# Side-chain replacements in a minibinder against a DSBA-like protein

The target is a DSBA-like thioredoxin domain-containing protein from Actinomycetes. Its binding site combines a helical surface rich in phenylalanine and alanine with neighboring loops that carry prolines, glycines and several charged residues.

Target sequence: MDVICSWSYVGFTRFRRAADRARAEGRDVTTRFRPFELAPGAPTDGVPLLDAIRFAFGDHGVEATARVIPIAAAEGLVLNYEKGIATGTFDAHRLIAQADAQGLGEDMVERLFRAHFTDGLHVGDPDTLARLAAEVGVVWDGAAGTGELRAALDKVRDEGVRGVPMFAFAGGPTLTGAVGEGDLSAALAA

Starting minibinder, 93 residues: MMSEEEFKKRFLKKVEKLREKFEKNGDGEKVESEGDFDDEIDEAIEEFRKVLEHFPDARERVAFYFALFAIFTLDPELSEELKELIKEFLESQ

Folding the sequences together gives this model.
């Protein structure tokens, strides 16, 4: 997953709902979050999200966001592209990795998605990451985990991952892209 | 010797070609690399970071970086052209 990917946010939300349903039925569902950067090593200075989309993809790219907004809304998500900040996500992934090791990966991932897409917060900003970590209850070491994250990013790429979102199920299928909740539920039941 | 302004002009031409391809396809639902993110792409990324040191506007640097990745993800031919442009700029410095 990547924090700035709207389809990763939709997919995560669908997955978490399916996983919580399975947990309510007594299934033991554990998650692990593996990093993927849409723009590896991008700077964290920040630029308005719609400006970055228009620069790369023109007015048609801005219009294309209109297609994902109602799909996300059907999942209860508000995507405020007009407030978004385009940024590199390396440090956000370091925070996710530390949160995951503390059993808080799902909560940290949700908070980072919501921060970026709904709240319009700068998820590349160190002060913002520290505040979000505290909100979730993650013990965040902003100076640690750089080498470990680079290795994790390299491993994901070496395994042939080309796009996000991707869901790999132990002993089961790998599902990629705009996966429906029904397919995620079926993969969890297998 | 290639100036920063000449580099920007040539880079923006490639971005315009990308915009035309994206407009025709309308595909923003999933980001999937059509190229191979191998050692050659990693090297081009590092070289582009050096190019960006010549650009004083922080917002412009971020926008160019995301446009770089849009090109590398979506258009192998433009990716090769962009790699050559980056090398040409750096070698002229």
């Amino acid at each position: 997953m990547d924090v700035i990917c709207s389809w990763s946010y939709v997919g995560f939300t669908r997955f978490r709902r399916a996983a919580d349903r399975a947990r309510a039925e007594g299934r033991d569902v554990t998650t692990r979050f593996r990093p993927f950067e849409l723009a590896p090593g991008a700077p964290t200075d920040g630029v308005p999200l719609l400006d970055a989309i228009r620069f790369a993809f023109g007015d048609h790219g801005v219009e294309a966001t209109a297609r994902v907004i109602p799909i996300a809304a059907a999942e209860g998500l508000v995507l405020n592209y007009e407030k978004g900040i385009a940024t590199g996500t390396f440090d956000a992934h370091r925070l996710i990795a530390q949160a995951d090791a503390q059993g808080l990966g799902e909560d940290m991932v949700e908070r980072l998605f919501r921060a970026h897409f709904t709240d319009g917060l700068h998820v590349g900003d160190p002060d913002t990451l520290a505040r979000l970590a505290a909100e979730v209850g993650v013990v965040w070491d902003g100076a640690a985990g750089t080498g470990e994250l680079r290795a994790a990013l390299d491993k994901v790429r070496d395994e042939g991952v080309r796009g996000v979102p991707m869901f790999a199920f132990a002993g089961g299928p790998t599902l990629t892209g705009a996966v429906g909740e029904g397919d995620l539920s079926a993969a969890l039941a297998a | 010797m290639m100036s920063e302004e000449e580099f920007k002009k040539r880079f923006l031409k490639k971005v315009e070609k990308l915009r035309e391809k994206f407009e025709k396809n309308g595909d923003g639902e999933k980001v999937e690399s059509e190229g191979d993110f191998d050692d050659e792409i990693d090297e081009a990324i590092e070289e582009f970071r050096k190019v960006l040191e010549h650009f004083p506007d922080a917002r412009e640097r971020v926008a160019f970086y995301f446009a770089l990745f849009a090109i590398f993800t979506l258009d192998p031919e433009l990716s090769e052209e962009l790699k050559e442009l980056i090398k040409e700029f750096l070698e002229s410095q």

All structures and outcomes here are computed rather than measured. Each variant is made from, and compared with, the best design so far, called the incumbent. Residues belong to the binder unless identified as the target's.

## G28->F + F69->M

What follows from adding a ring in helix 2 and removing one in helix 4?

Result: The variant scores far above the start and becomes the incumbent. G28 only grazes target R67, whereas F28 lies against target I53, F57, A64 and T65. M69 keeps target A39 but gives up P40, and E32 gains hydrogen bonds to target S6 and Y81. The new ring plausibly fills a hydrophobic patch, though neither replacement is tested alone.

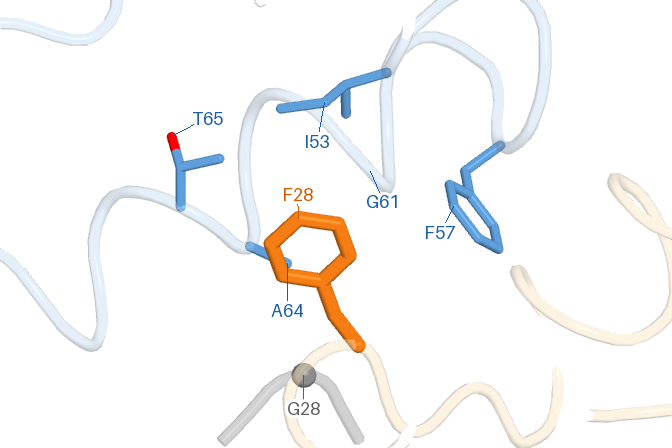
G28->F, with the old side chain gray, the new one orange, and target I53, F57, G61, A64 and T65 blue. The close-ups each come from a single predicted structure, whose polar contacts are dashed; the description keeps to bonds found in a majority of the models.

## V15->N + R59->M

How does a polar amide in helix 1 fare alongside methionine in helix 4?

Result: This is a much poorer predicted binder. N15 trades valine's nonpolar contact with target A56 for a hydrogen bond to its backbone, while M59 meets target V47 and D51. Burying an amide may cost more than the bond repays.

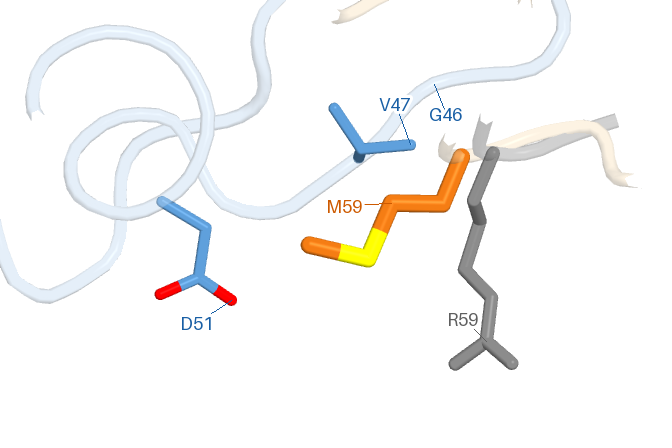
R59->M beside target G46, V47 and D51.

## R19->W + G35->E

What do tryptophan in helix 1 and glutamate in a loop do?

Result: The predicted effect is strongly negative. In the incumbent, R19 hydrogen-bonds to the backbone of target F55, and G35 pairs backbone to backbone with target R162. The variant cannot be placed reliably, so its contacts are unknown.

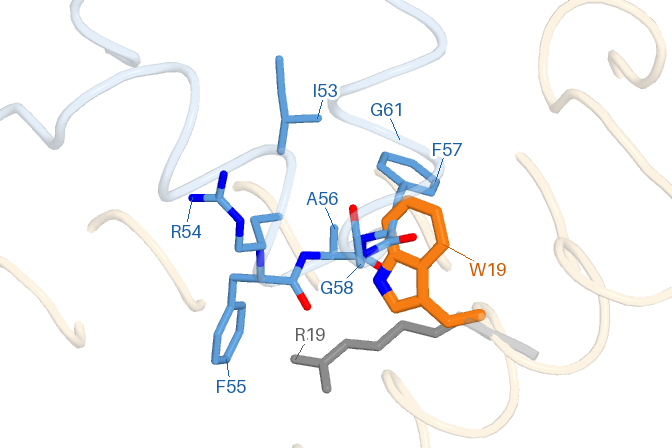
R19->W laid onto the earlier design's pose, near target F55, F57 and G58.

## R19->I + F64->V

How do branched aliphatic residues serve in helices 1 and 4?

Result: The variant is far inferior by the score. I19 touches target A56, F57 and G58 but cannot make arginine's hydrogen bond, and V64 hardly reaches target F55. Either loss could contribute.

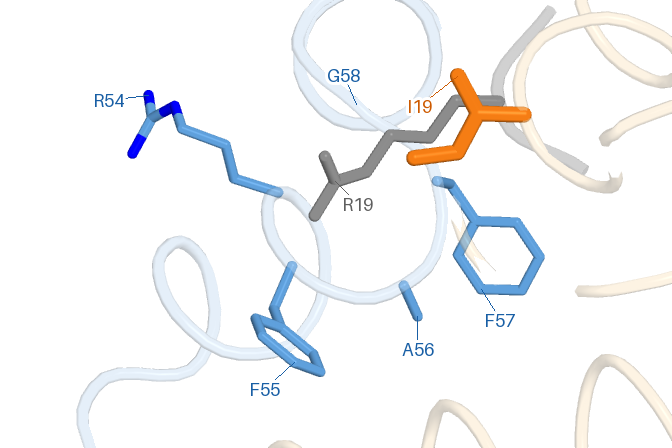
R19->I with target R54 through G58.

## R61->K + Y65->V

What happens when both of these helix 4 side chains shrink?

Result: The design is expected to be a much weaker binder. K61 contacts target P43 in place of the salt bridge to target D45. Y65 covers target P40 through P43 and hydrogen-bonds to that loop's backbone, whereas V65 reaches only target A39 and A42. Valine is probably too short to span the loop.

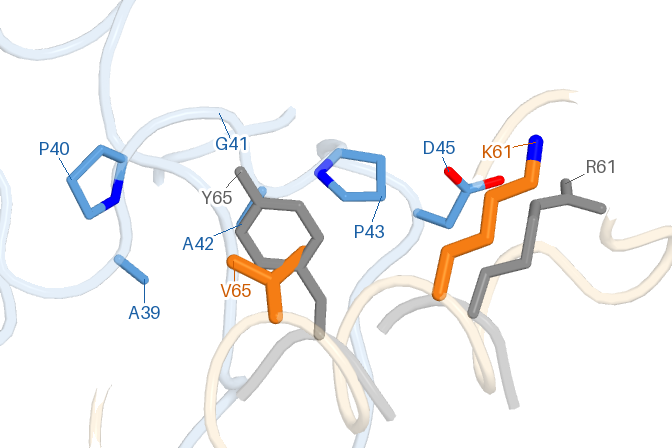
Y65->V and R61->K with target A39 through P43 and D45.

## E29->F + V31->R

How does helix 2 respond to a new ring and a positive charge?

Result: It leaves the variant scoring far below the incumbent. F29 rests on target A64 and T65, with a backbone hydrogen bond replacing glutamate's packing against target W7. R31 loses valine's contact with target F57, a surface that likely suits a nonpolar partner.

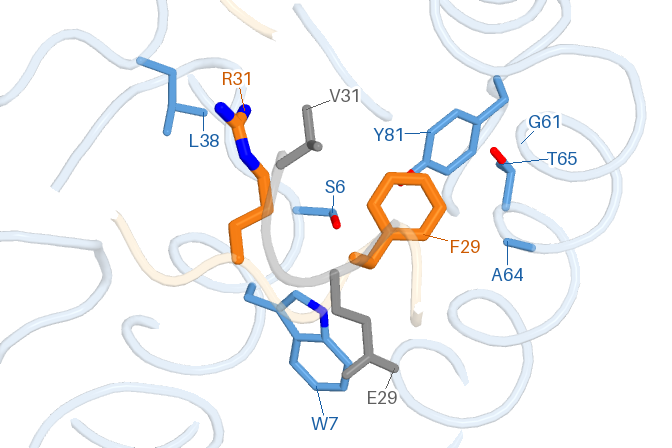
E29->F and V31->R near target W7, A64, T65 and Y81.

## R19->E

What does reversing this helix 1 charge do by itself?

Result: The predicted effect is large and negative. No dependable bound arrangement emerges. Glutamate cannot donate arginine's hydrogen bond to the backbone of target F55, which may be part of the reason.

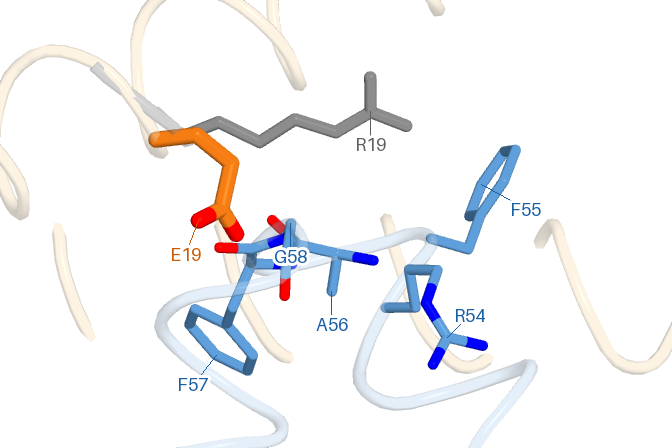
R19->E laid onto the earlier design's pose, with target R54 through G58.

## E34->S + F64->L

How does a loop serine combine with leucine in helix 4?

Result: This variant is a far poorer predicted binder. S34, like E34, only brushes target L38, R162 and G163, and L64 retains the contact with target F55. The contacts do not explain the drop.

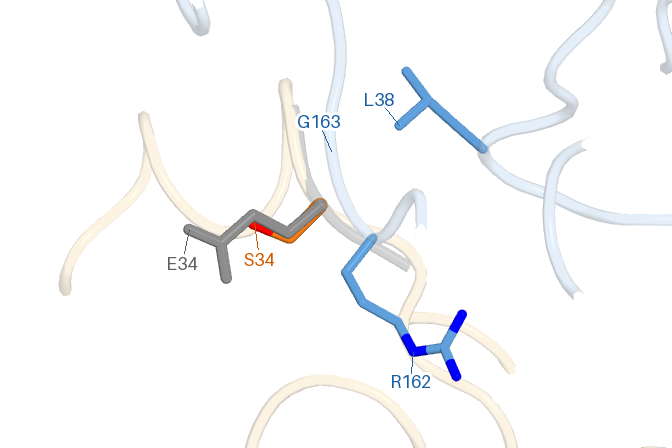
E34->S near target L38, R162 and G163.

## R59->L + L74->H

What comes of adding one leucine to helix 4 and removing another?

Result: The variant is inferior by the score. L59 settles against target V47, D51 and A52, but H74 and F22 lose touch with target F57, and R19 loses its hydrogen bond. These losses may outweigh the new packing.

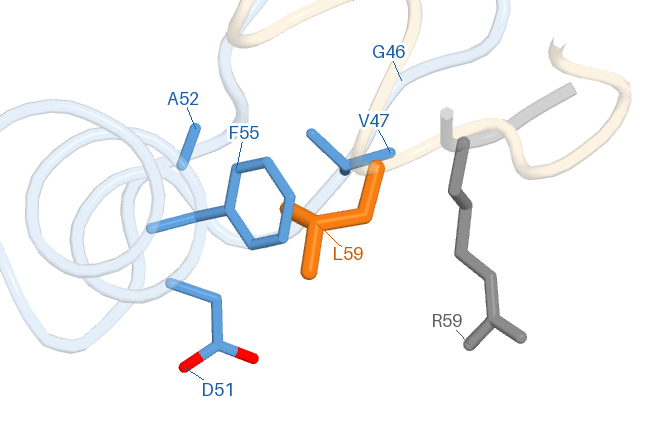
R59->L with target V47, D51, A52 and F55.

## R49->E

How does a charge reversal in helix 3 compare?

Result: It scores far below the incumbent. Both side chains merely skim target G41, so direct contacts offer little explanation. Longer-range electrostatics or the binder's own stability could be involved.

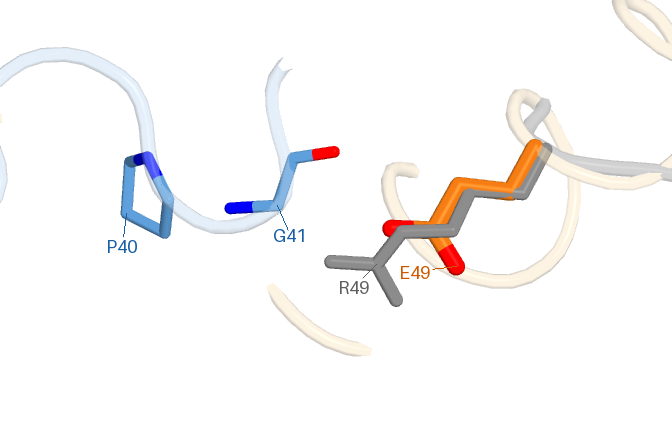
R49->E near target P40 and G41.

## A63->L

What does a larger nonpolar residue do here in helix 4?

Result: The predicted effect is positive, and the variant becomes the incumbent. A63 touches only target F55, while L63 also reaches target V47 and A52. Leucine probably fills spare hydrophobic space, enough to offset V62 losing target G46.

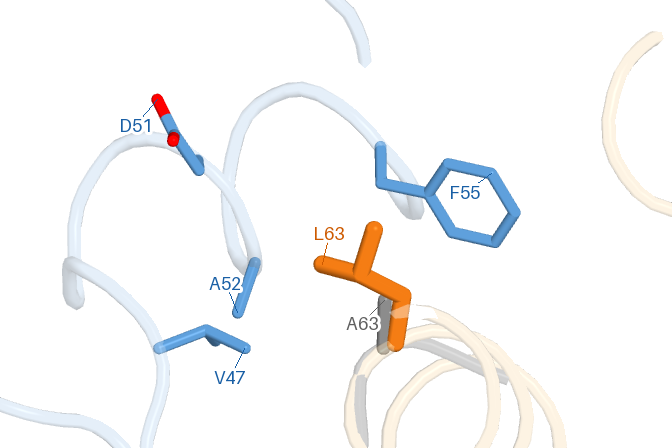
A63->L among target V47, D51, A52 and F55.

## D36->L + A58->Q

What follows from a loop leucine plus glutamine in helix 4?

Result: The variant scores about level with the incumbent and is not kept. L36 forfeits the salt bridge to target R162, while Q58 stays against target D45. That bridge appears dispensable, unless glutamine compensates.

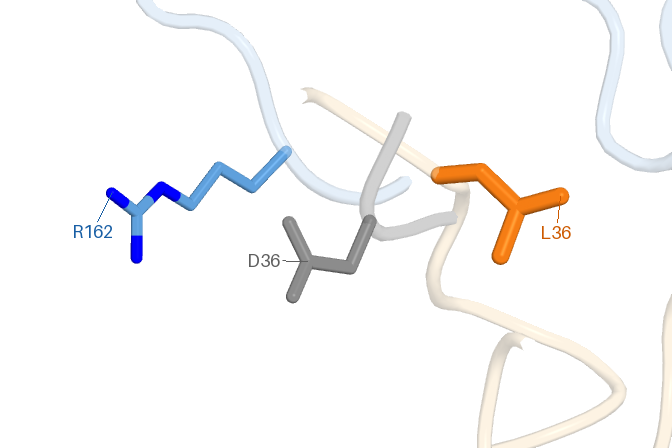
D36->L beside target R162.

## E32->R + F64->D

How do new charges in helices 2 and 4 fare?

Result: A much weaker binder is expected. R32 loses glutamate's hydrogen bond to target W7 and finds no lasting partner. D64 scarcely meets target F55, whose ring is probably a poor neighbor for a carboxylate.

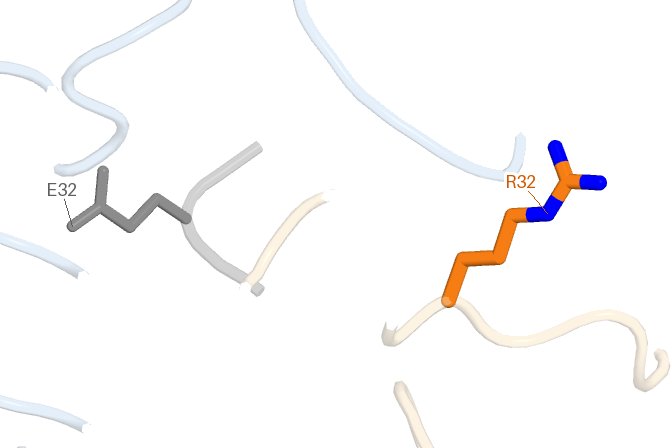
E32->R with the old binder laid onto the new pose and no target residue close enough to draw.

## S33->V + Y65->M

What happens when hydroxyl-bearing residues in helices 2 and 4 turn nonpolar?

Result: The design is a poorer predicted binder. V33 touches target R162, but the backbone hydrogen bonds from positions 33 and 35 to target V164 and R162 disappear. M65 still contacts target P40, without tyrosine's hydrogen bond. Either change may be responsible.

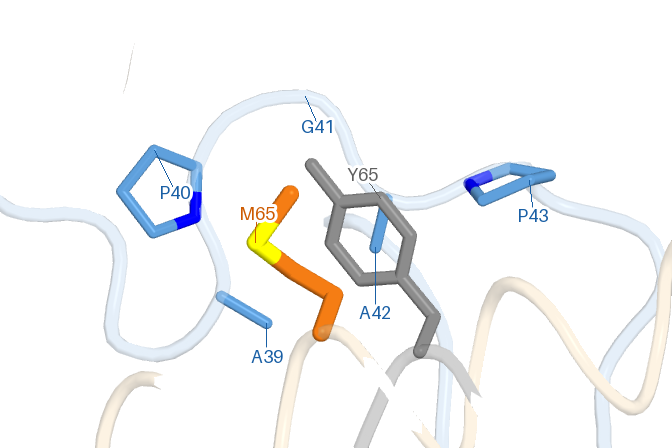
Y65->M with target A39 through P43.

## A67->V

Does a little more bulk matter here in helix 4?

Result: The predicted effect is roughly neutral, and alanine stays. V67 adds target A56 to its contact with target F55, while V15 loses target A56 and R19 loses target G58. The changes may cancel.

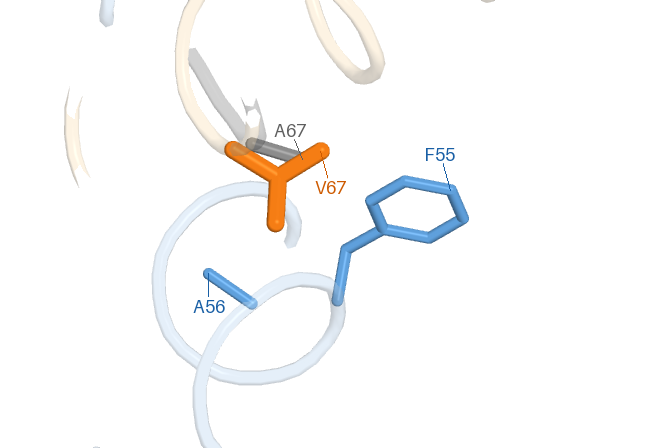
A67->V beside target F55 and A56.

## R19->E + S33->Y

How does glutamate in helix 1 pair with tyrosine in helix 2?

Result: The variant scores below the incumbent. E19 remains against target F57 and G58 but lacks arginine's hydrogen bond. Y33 lies on target L38, R162 and G163, while positions 33 and 35 lose their backbone bonds. The added packing apparently does not make up the difference.

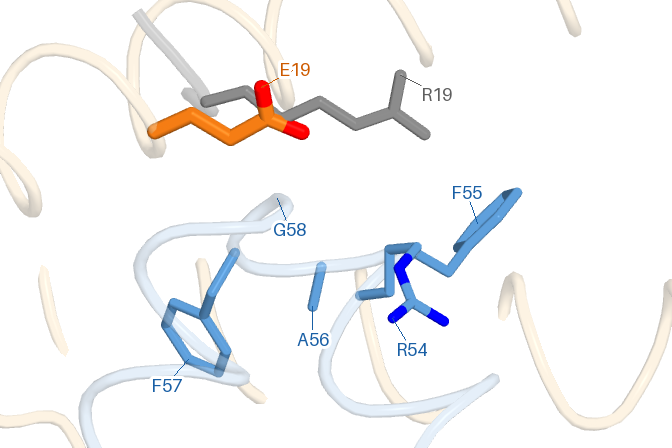
R19->E with target R54 through G58.

## D42->Y + A70->G

What do tyrosine in helix 3 and glycine in helix 4 bring?

Result: This variant is superior by the score and becomes the incumbent. D42 has no persistent partner on the target, whereas Y42 reaches target P40 and R157. G70 gives up most of alanine's contact with target F57. Rings stack well against proline and arginine, making tyrosine the likelier contributor, though it is not tested alone.

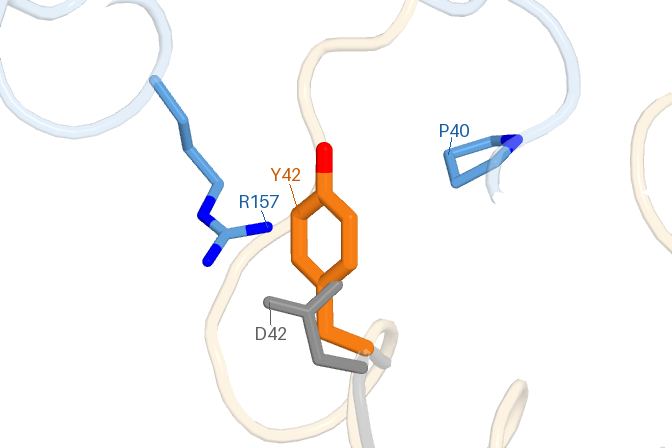
D42->Y with target P40 and R157.

## S33->F

What does phenylalanine alone do at this helix 2 position?

Result: It gives a poorer predicted binder. F33 meets target W7, but the backbone bond to target V164 is lost, as is the bond from E32 to target Y81. As with valine and tyrosine, extra bulk may hold the backbones apart.

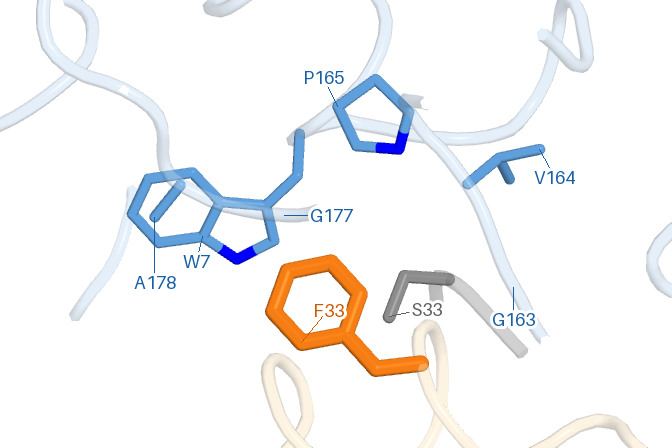
S33->F with the old binder laid onto the new pose, near target W7, G163, V164 and P165.

## The final design and what the predictions favor

The best design carries G28->F + D42->Y + A63->L + F69->M + A70->G. It scores far above the start, and its interface is predicted with confidence.

Final sequence: MMSEEEFKKRFLKKVEKLREKFEKNGDFEKVESEGDFDDEIYEAIEEFRKVLEHFPDARERVLFYFALMGIFTLDPELSEELKELIKEFLESQ

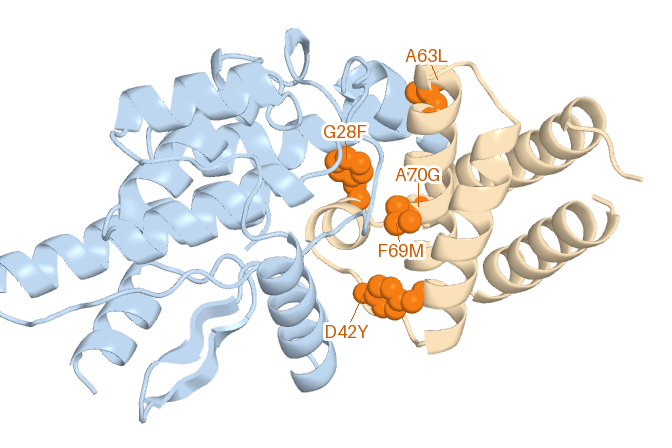
The whole final complex, with the target pale blue, the binder pale orange and side chains differing from the start as orange spheres.

The predictions favor nonpolar cover for the target's helical patch: F22, F28, V31 and L74 around target F57, and V15, L63 and F64 around target F55. Among these, only leucine at position 63 is tested in isolation. Along the target loop containing P40, they favor aromatic residues, with Y65 supplying both packing and a hydrogen bond and Y42 extending to target R157.

The favored polar residues are arginine at 19 for the backbone of target F55, glutamate at 32 for target S6, W7 and Y81, and a small serine at 33 for backbone pairing with target V164. The predictions also support keeping R49 and, less certainly, R61 opposite target D45.

They disfavor acids at 19 and 49, bulk at 33 and, judging from paired replacements, polar residues against the target's phenylalanines or smaller side chains at 64 and 65. Added packing tends to score best when the hydrogen bonds to the target's backbone survive.